A tryptophan on a strand of mouse interleukin-1 alpha, an inflammatory cytokine, marks the site addressed here. It forms a hydrophobic patch with nearby tyrosine, valine and methionine side chains, edged by charged residues. A 63-residue minibinder lays two helices across this surface.

Target sequence: SAPYTYQSDLRYKLMKLVRQKFVMNDSLNQTIYQDVDKHYLSTTWLNDLQQEVKFDMYAYSSGGDDSKYPVTLKISDSQLFVSAQGEDQPVLLKELPETPKLITGSETDLIFFWKSINSKNYFTSAAYPELFIATKEQSRVHLARGLPSMTDFQIS

Starting binder sequence: SDAAFVEDFKNMAIEFIREQRAAIESGSGDPDEHERDIRKMLRWARHFLSPEDFAEVLRRLAQ

Folding the sequences together gives this model.
């Protein structure tokens, strides 16, 4: 119906690859690597890991005129995209045949809003408003509202 | 911030905007959509670049 289409009627159109082959480190100085279960991402301390994942970030535009900066996050040299699954749920790595040119409806789990404040980076979920990509000590990357999960990242 | 990233971002933003302008001039696609995408990319650049780097993007686009 019309009152419920505003959240799901946003069409996210691919604009451009805006950053590639970057590493994300959380505020505990952990880096992200692909879990033994290859569908998930986990965290550990940087100086013990040779297998840290690198990400590519693609910028999207939508019909809304808000101040949000929609992106998808992909593991570099792959077609594995980070997908939001819900509060306190690990993000899922979804394999896609190509970078989506248009994201709508149920594919909105792939869209995160990138915000950069004082050199800290945050990624909120378009599919689950108020939830952030988040980490805890040596745990799977997941969605959370904030503490006790960490939600700020350094990108390099 | 990473100097290589900033330079790449400036070049990407300029390239994207020039592509939208070219599409408007050639009559390709919806000109209102192209104008909105230009404004969105400028908003991205203003947000993620320092004022100095954003000014450089504007200067290069005025060429």
């Amino acid at each position: 119906s019309a009152p419920y289409t505003y959240q799901s009627d946003l069409r996210y159109k691919l604009m451009k690859l805006v950053r590639q082959k970057f590493v994300m480190n959380d505020s505990l100085n952990q880096t992200i690597y692909q879990d033994v279960d290859k569908h998930y991402l986990s965290t550990t301390w940087l100086n013990d890991l040779q297998q840290e994942v690198k990400f590519d970030m693609y910028a999207y535009s939508s019909g809304g005129d808000d101040s949000k900066y929609p992106v998808t996050l992909k593991i570099s040299d792959s077609q594995l995209f980070v997908s939001a699954q819900g509060e306190d749920q690990p993000v899922l790595l979804k394999e896609l045949p190509e970078t989506p040119k248009l994201i709508t409806g149920s594919e909105t789990d792939l869209i995160f809003f990138w915000k950069s404040i004082n050199s800290k980076n945050y990624f909120t979920s378009a599919a689950y408003p108020e939830l952030f990509i988040a980490t805890k000590e040596q745990s799977r990357v997941h969605l959370a509202r904030g503490l006790p999960s960490m939600t700020d990242f350094q990108i390099s | 911030s990473d100097a290589a990233f900033v330079e790449d971002f400036k070049n990407m933003a300029i390239e994207f905007i020039r592509e939208q302008r070219a599409a408007i001039e050639s009559g390709s696609g919806d000109p209102d959509e192209h104008e909105r995408d230009i404004r969105k990319m400028l908003r991205w650049a203003r947000h993620f670049l320092s004022p100095e780097d954003f000014a450089e993007v504007l200067r290069r686009l005025a060429q």

All structures and binding outcomes here are computed predictions, untested by experiment. Each design is made from the best one so far, called the incumbent.

Binder Trp44, on helix 2, rests against target Met15, Ala59, Tyr69, Pro70, Val71 and Trp114. Relative to the incumbent, would W44M be expected to raise or lower binding?

Result: Neither; predicted binding is about unchanged, and the incumbent stays. Methionine keeps only target Ala59 and Tyr69. Elsewhere, salt bridges to target Lys16 disappear while others form with Arg19 and Asp66, so rearranged polar contacts may offset the lost packing.

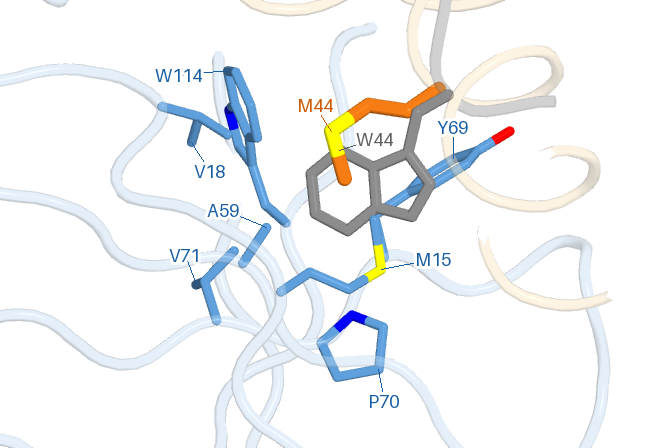
W44M, with the old side chain gray, the new one orange, and target residues including Ala59, Tyr69 and Trp114 blue. In every panel, a dashed line is a polar contact in that particular model; only those that persist from model to model count as bonds in the text.

Binder Asp8, on helix 1, has no lasting contact with the target. Judge the D8Q design: does predicted binding drop?

Result: No, it holds steady, and the mutation is not kept. Binder Phe9 gains contact with target Val18, but the glutamine finds no partner, which probably explains the lack of effect.

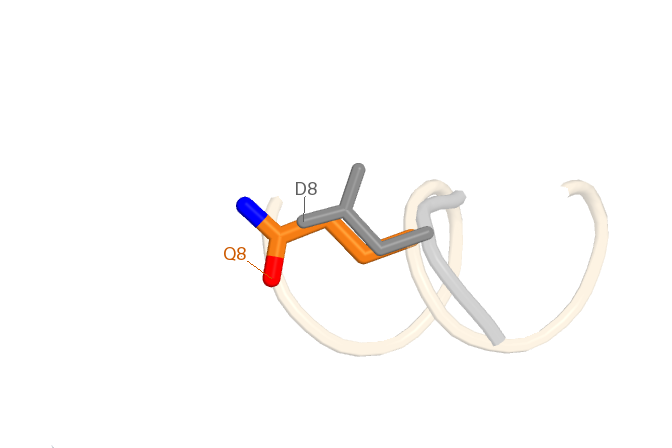
D8Q, with no target residue near enough to be drawn.

Binder Phe5, on helix 1, leans on target Arg19. On helix 2, Lys40 touches target Ser61 and hydrogen-bonds to the Ser62 backbone, while binder Trp44 covers the hydrophobic patch. Do F5P, K40L and W44M together push predicted affinity up or down?

Result: Down, so the incumbent stays. Pro5 only grazes target Arg19, Leu40 meets target Met15, Ser61 and Tyr69, and Met44 meets target Val18, Ala59, Tyr69 and Trp114. Salt bridges to target Lys16 are lost, as is the one from binder Asp37 to target Lys13. Proline may disturb the helix, but no single mutation can be blamed.

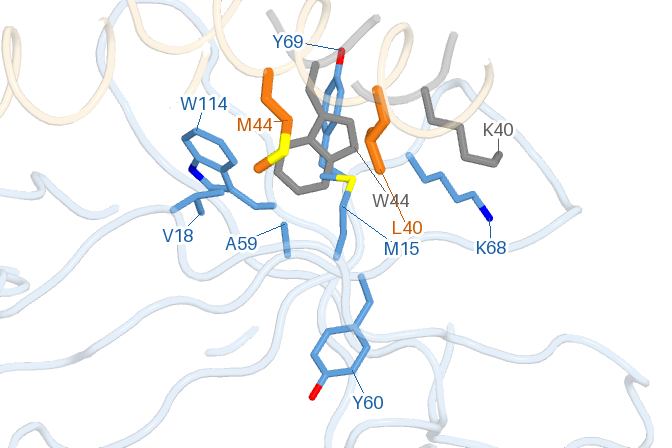
W44M and K40L beside target Met15, Val18, Ala59, Tyr69 and Trp114.

Binder Asp8 still sits clear of the target. Does D8E, which lengthens the side chain and keeps its charge, make the modelled binder stickier?

Result: No, it is predicted to be about equally sticky, and Asp8 stays. Glutamate also makes no steady contact, so extra reach alone appears to offer little in this design.

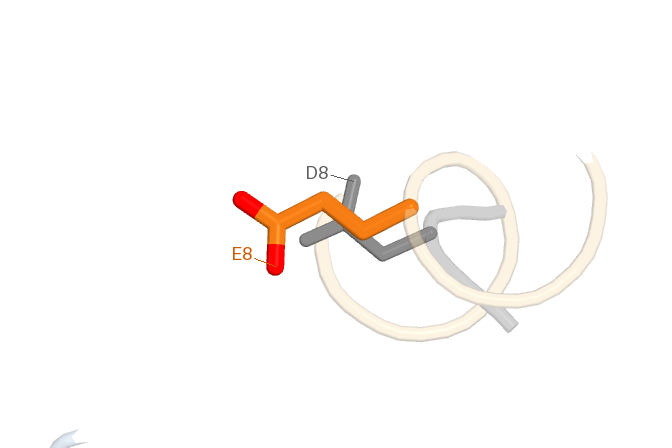
D8E, with no target residue within drawing range.

Binder Phe5 touches target Arg19, binder Trp44 spans the hydrophobic patch, and Phe48, a turn further along helix 2, lies against target Tyr69, Trp114 and Ser116. Would F5L, W44F and F48H together be expected to raise or lower binding?

Result: Raise it, most likely, and this design becomes the incumbent. Leu5 settles against target Phe22 and Ser156, and Phe44 against target Val18, Ala59, Tyr69, Val71 and Trp114. His48 still touches both aromatic residues of the patch and adds a hydrogen bond to the target's Trp114 backbone. A ring that both packs and bonds plausibly suits this spot, though the gain belongs to the three mutations as a set.

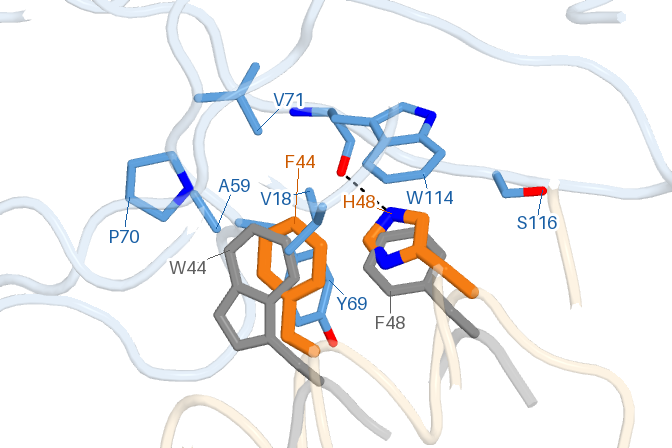
W44F and F48H near target Val18, Ala59, Tyr69, Val71 and Trp114.

Binder His48 now contacts target Tyr69 and Trp114 and bonds to the latter's backbone. Judge the H48M design: does predicted binding drop?

Result: Yes, it drops sharply, and His48 stays. Methionine touches target Val18 and Trp114 but gives up Tyr69 and the hydrogen bond. Binder Leu5 also leaves target Phe22 and Ser156. A flexible, nonpolar side chain seems a poor substitute for a flat ring with a hydrogen-bonding nitrogen.

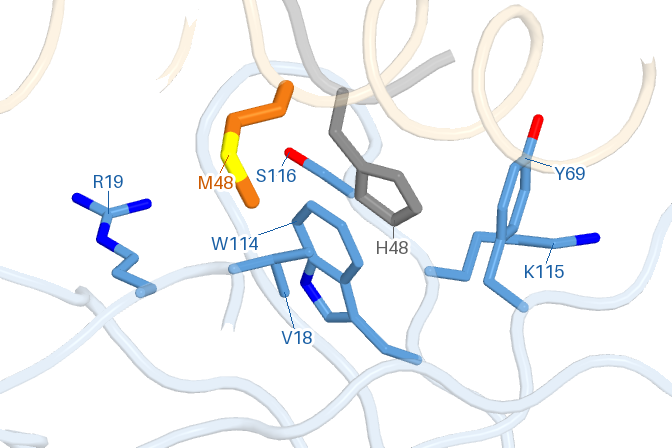
H48M among target Val18, Tyr69, Trp114 and Ser116.

Binder Met12, on helix 1, lies along target Leu17, Val18 and Gln20. In your view, does M12A push predicted affinity up or down?

Result: Up, and M12A is carried forward. Alanine touches only target Val18, and binder Phe44 loses its contact with that valine. The contacts alone do not explain the gain. Possibly a small, helix-favoring residue sits more comfortably against the strand than a long, flexible one.

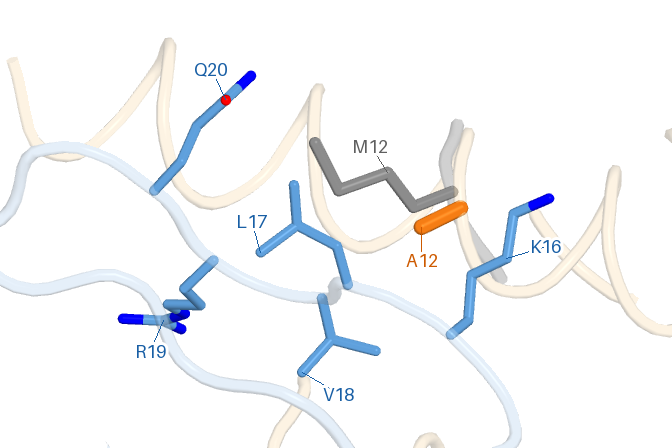
M12A facing the target strand from Lys16 to Gln20.

Binder Val6, on helix 1, just brushes target Arg19. Does V6I make the modelled binder stickier?

Result: No, it is predicted to be less sticky, and Val6 stays. Isoleucine finds no stable contact. Binder Lys40 loses a hydrogen bond to the target's Gly64 backbone, and binder His47 loses both its packing against target Lys115 and its bond to the Ser116 backbone. These losses are on the other helix, suggesting an indirect shift in how the binder sits.

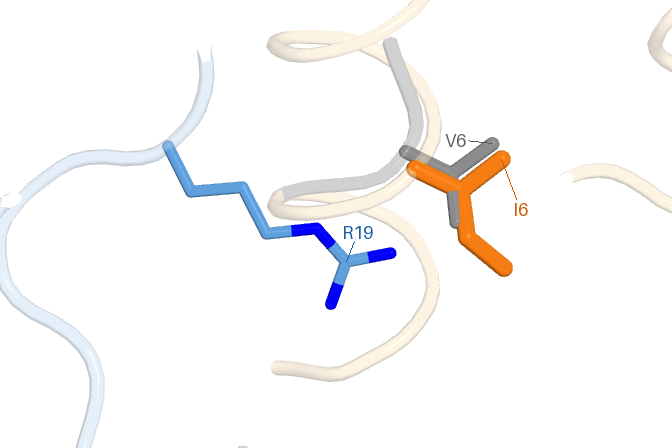
V6I beside target Arg19.

Binder Leu5 meets target Phe22 and Ser156, and binder Phe44 covers target Ala59, Tyr69, Val71 and Trp114. His47, on helix 2, touches target Tyr69, Lys115 and Ser116, bonding to the serine's backbone. Would L5N, F44M and H47I together be expected to raise or lower binding?

Result: Lower it, most likely, so none is kept. Asn5 trades its packing for hydrogen bonds to target Arg19 and the Gln20 backbone. Met44 loses target Val71, Ile47 keeps only target Tyr69, and binder His48 loses its backbone bond. The new polar contacts apparently fail to repay these losses, though the mutations cannot be judged separately.

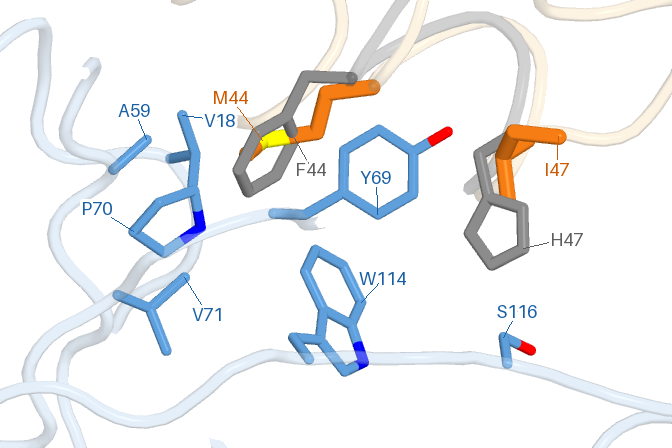
F44M and H47I near target Ala59, Tyr69, Val71, Trp114 and Ser116.

Binder Leu5 rests on target Phe22 and Ser156, Arg39 on helix 2 grazes target Asp66, and binder His48 engages target Tyr69 and Trp114. Judge the design with L5F, R39A and H48F: does predicted binding drop?

Result: Yes, it drops, and the incumbent stands. Phe5 keeps the leucine's partners, while Ala39 has none. Phe48 touches target Tyr69, Trp114 and Ser116 without a hydrogen bond, and binder Phe44 slips off target Trp114. The missing bond may contribute, but this design does not isolate it.

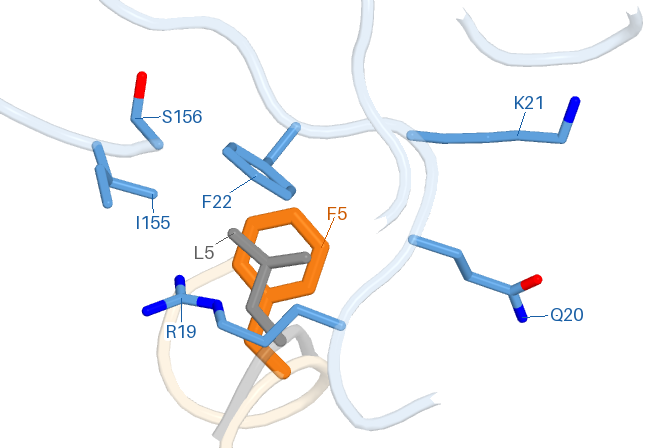
L5F near target Arg19, Phe22, Ile155 and Ser156.

Binder His48 retains its packing against target Tyr69 and Trp114 and its backbone hydrogen bond. Does H48F alone make the modelled binder stickier?

Result: No, it is predicted to be less sticky, and His48 remains. Phenylalanine spreads across target Tyr69, Trp114, Lys115 and Ser116 but cannot form the bond, and binder His47 loses its own bond to target Ser116. With methionine also falling short, histidine's polar ring appears to matter more than broad packing. H48F could also account for the previous design's decline.

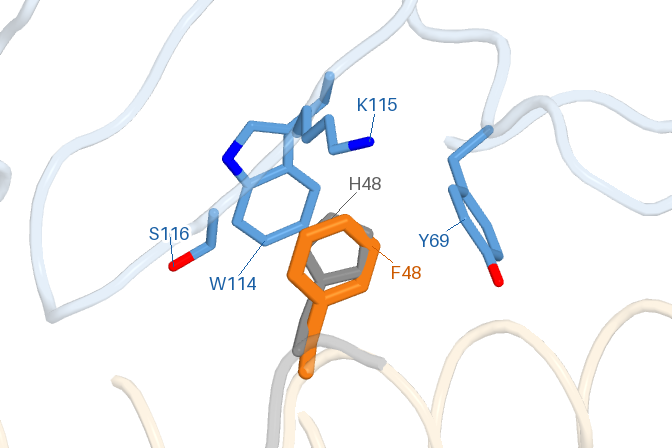
H48F against target Tyr69, Trp114, Lys115 and Ser116.

Binder Ala12 touches only target Val18. Would you say A12N pushes predicted affinity up or down?

Result: Down, so Ala12 stays. Asparagine leaves the valine, touches target Lys16 and hydrogen-bonds to the Leu17 backbone, while binder Leu5 loses target Phe22 and Ser156. Both asparagine and methionine rank below alanine, which suggests that a small side chain lets helix 1 seat better.

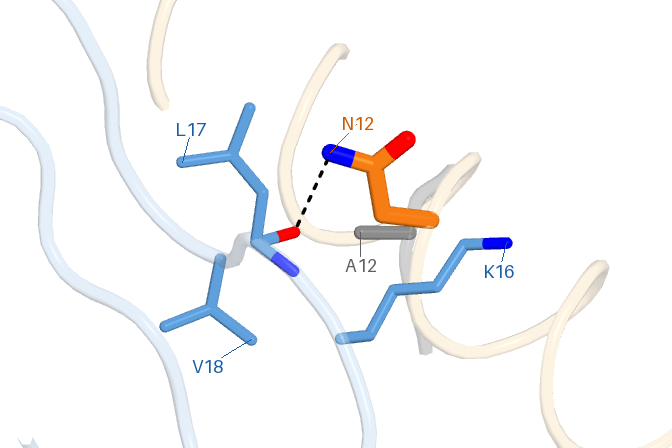
A12N alongside target Lys16, Leu17 and Val18.

Binder Glu19, on helix 1, forms a salt bridge with target Lys16, and Arg43, on helix 2, forms one with target Asp66. Binder His47 contacts target Tyr69, Lys115 and Ser116. Would E19W, R43W and H47Y together be expected to raise or lower binding?

Result: Lower it greatly, most likely, and the incumbent stays. The binder can no longer be placed reliably, so no new contacts can be described. Replacing two charge pairs with bulky rings is a plausible cause, but the tyrosine may also contribute.

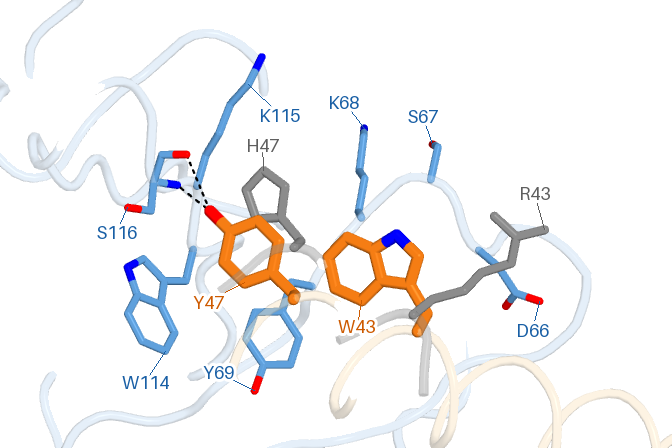
H47Y and R43W with target Asp66, Tyr69, Lys115 and Ser116.

Binder Lys40 lies against target Met15, hydrogen-bonds to the Ser62 and Gly64 backbones, and pairs with Asp66 in the same target loop. Judge the K40Y design: does predicted binding drop?

Result: No, it holds steady, and Lys40 is retained. Tyrosine touches target Met15, Ser61 and Pro70 and hydrogen-bonds to Ser62 and the Lys68 backbone. Like lysine, it has a nonpolar body and a polar tip, so the exchange may be roughly even.

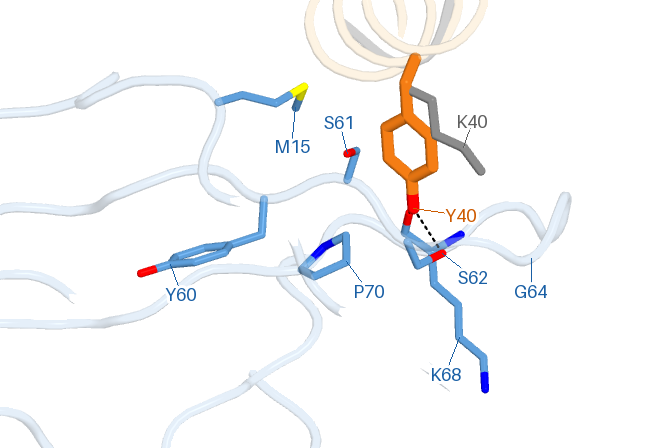
K40Y among target Met15, Ser61, Ser62, Lys68 and Pro70.

In the current incumbent, binder Asp8 lightly brushes target Val18 and Gln20. Does D8Q push this binder's predicted affinity up or down?

Result: Up, and the mutation is kept. Glutamine hydrogen-bonds to the target's Gln20 backbone, using an amide that can both donate and accept. The same mutation made no difference in the starting design, so the intervening changes have probably brought this position within reach of the strand.

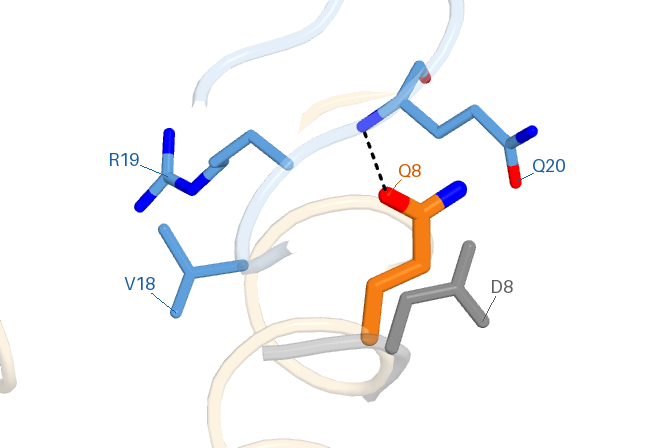
D8Q next to target Val18, Arg19 and Gln20.

Binder Lys40 now touches target Met15 and Ser61 and bonds to the Ser62 and Gly64 backbones. Does K40V make the modelled binder stickier?

Result: No, it is predicted to be about equally sticky, and Lys40 stays. Valine preserves the packing without the hydrogen bonds. Binder Arg43 gains a salt bridge with target Asp65, and binder Arg36 no longer crowds the like-charged target Lys13, which may compensate.

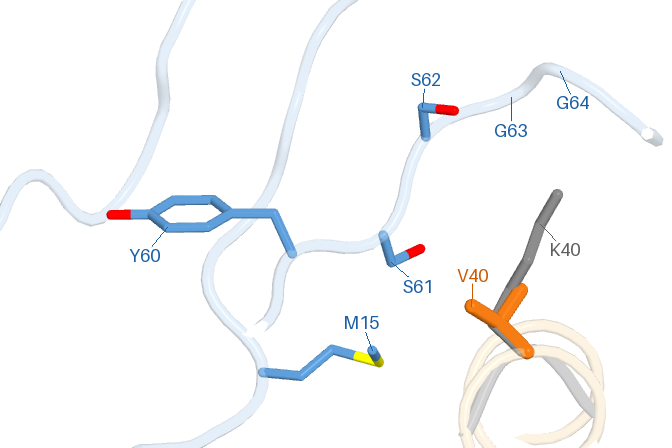
K40V beside target Met15, Ser61, Ser62 and Gly64.

The best design overall carries F5L, D8Q, M12A, W44F and F48H. Its interface is confidently modelled, and it is predicted to bind far better than the start.

Final binder sequence: SDAALVEQFKNAAIEFIREQRAAIESGSGDPDEHERDIRKMLRFARHHLSPEDFAEVLRRLAQ

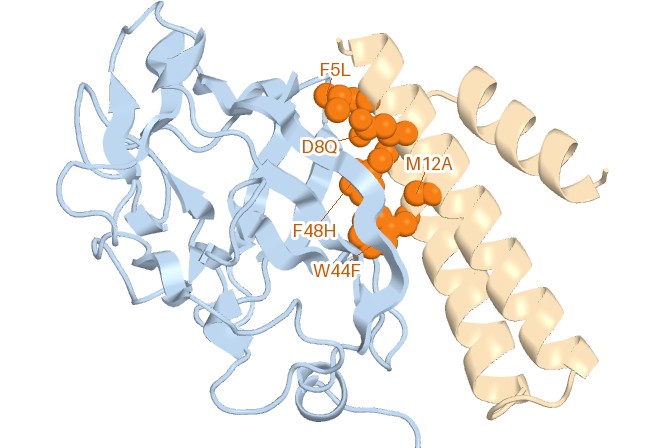
The final complex, with the target pale blue, the binder pale orange, and side chains that differ from the start as orange spheres.

On helix 2, the predictions favor a hydrophobic residue at position 44 over target Ala59, Tyr69, Val71 and Trp114; phenylalanine serves, though it is never tested alone. Beside it they favor histidine at 48, which combines packing with a backbone hydrogen bond, as binder His47 also does. Position 40 is permissive, accepting lysine, tyrosine or valine.

On helix 1, they favor a small alanine at 12 against target Val18 and, once the strand is within reach, glutamine at 8. The best design also places Leu5 against target Phe22, and Phe16 and Met41 against target Met15. Its charges complement the rim: binder Glu15 and Glu19 meet target Lys16, binder Glu33 and Asp37 meet target Lys13, and binder Arg43 meets target Asp66.

The predictions disfavor methionine or phenylalanine at 48, methionine or asparagine at 12, isoleucine at 6, and bulky aromatics introduced together at 19, 43 and 47.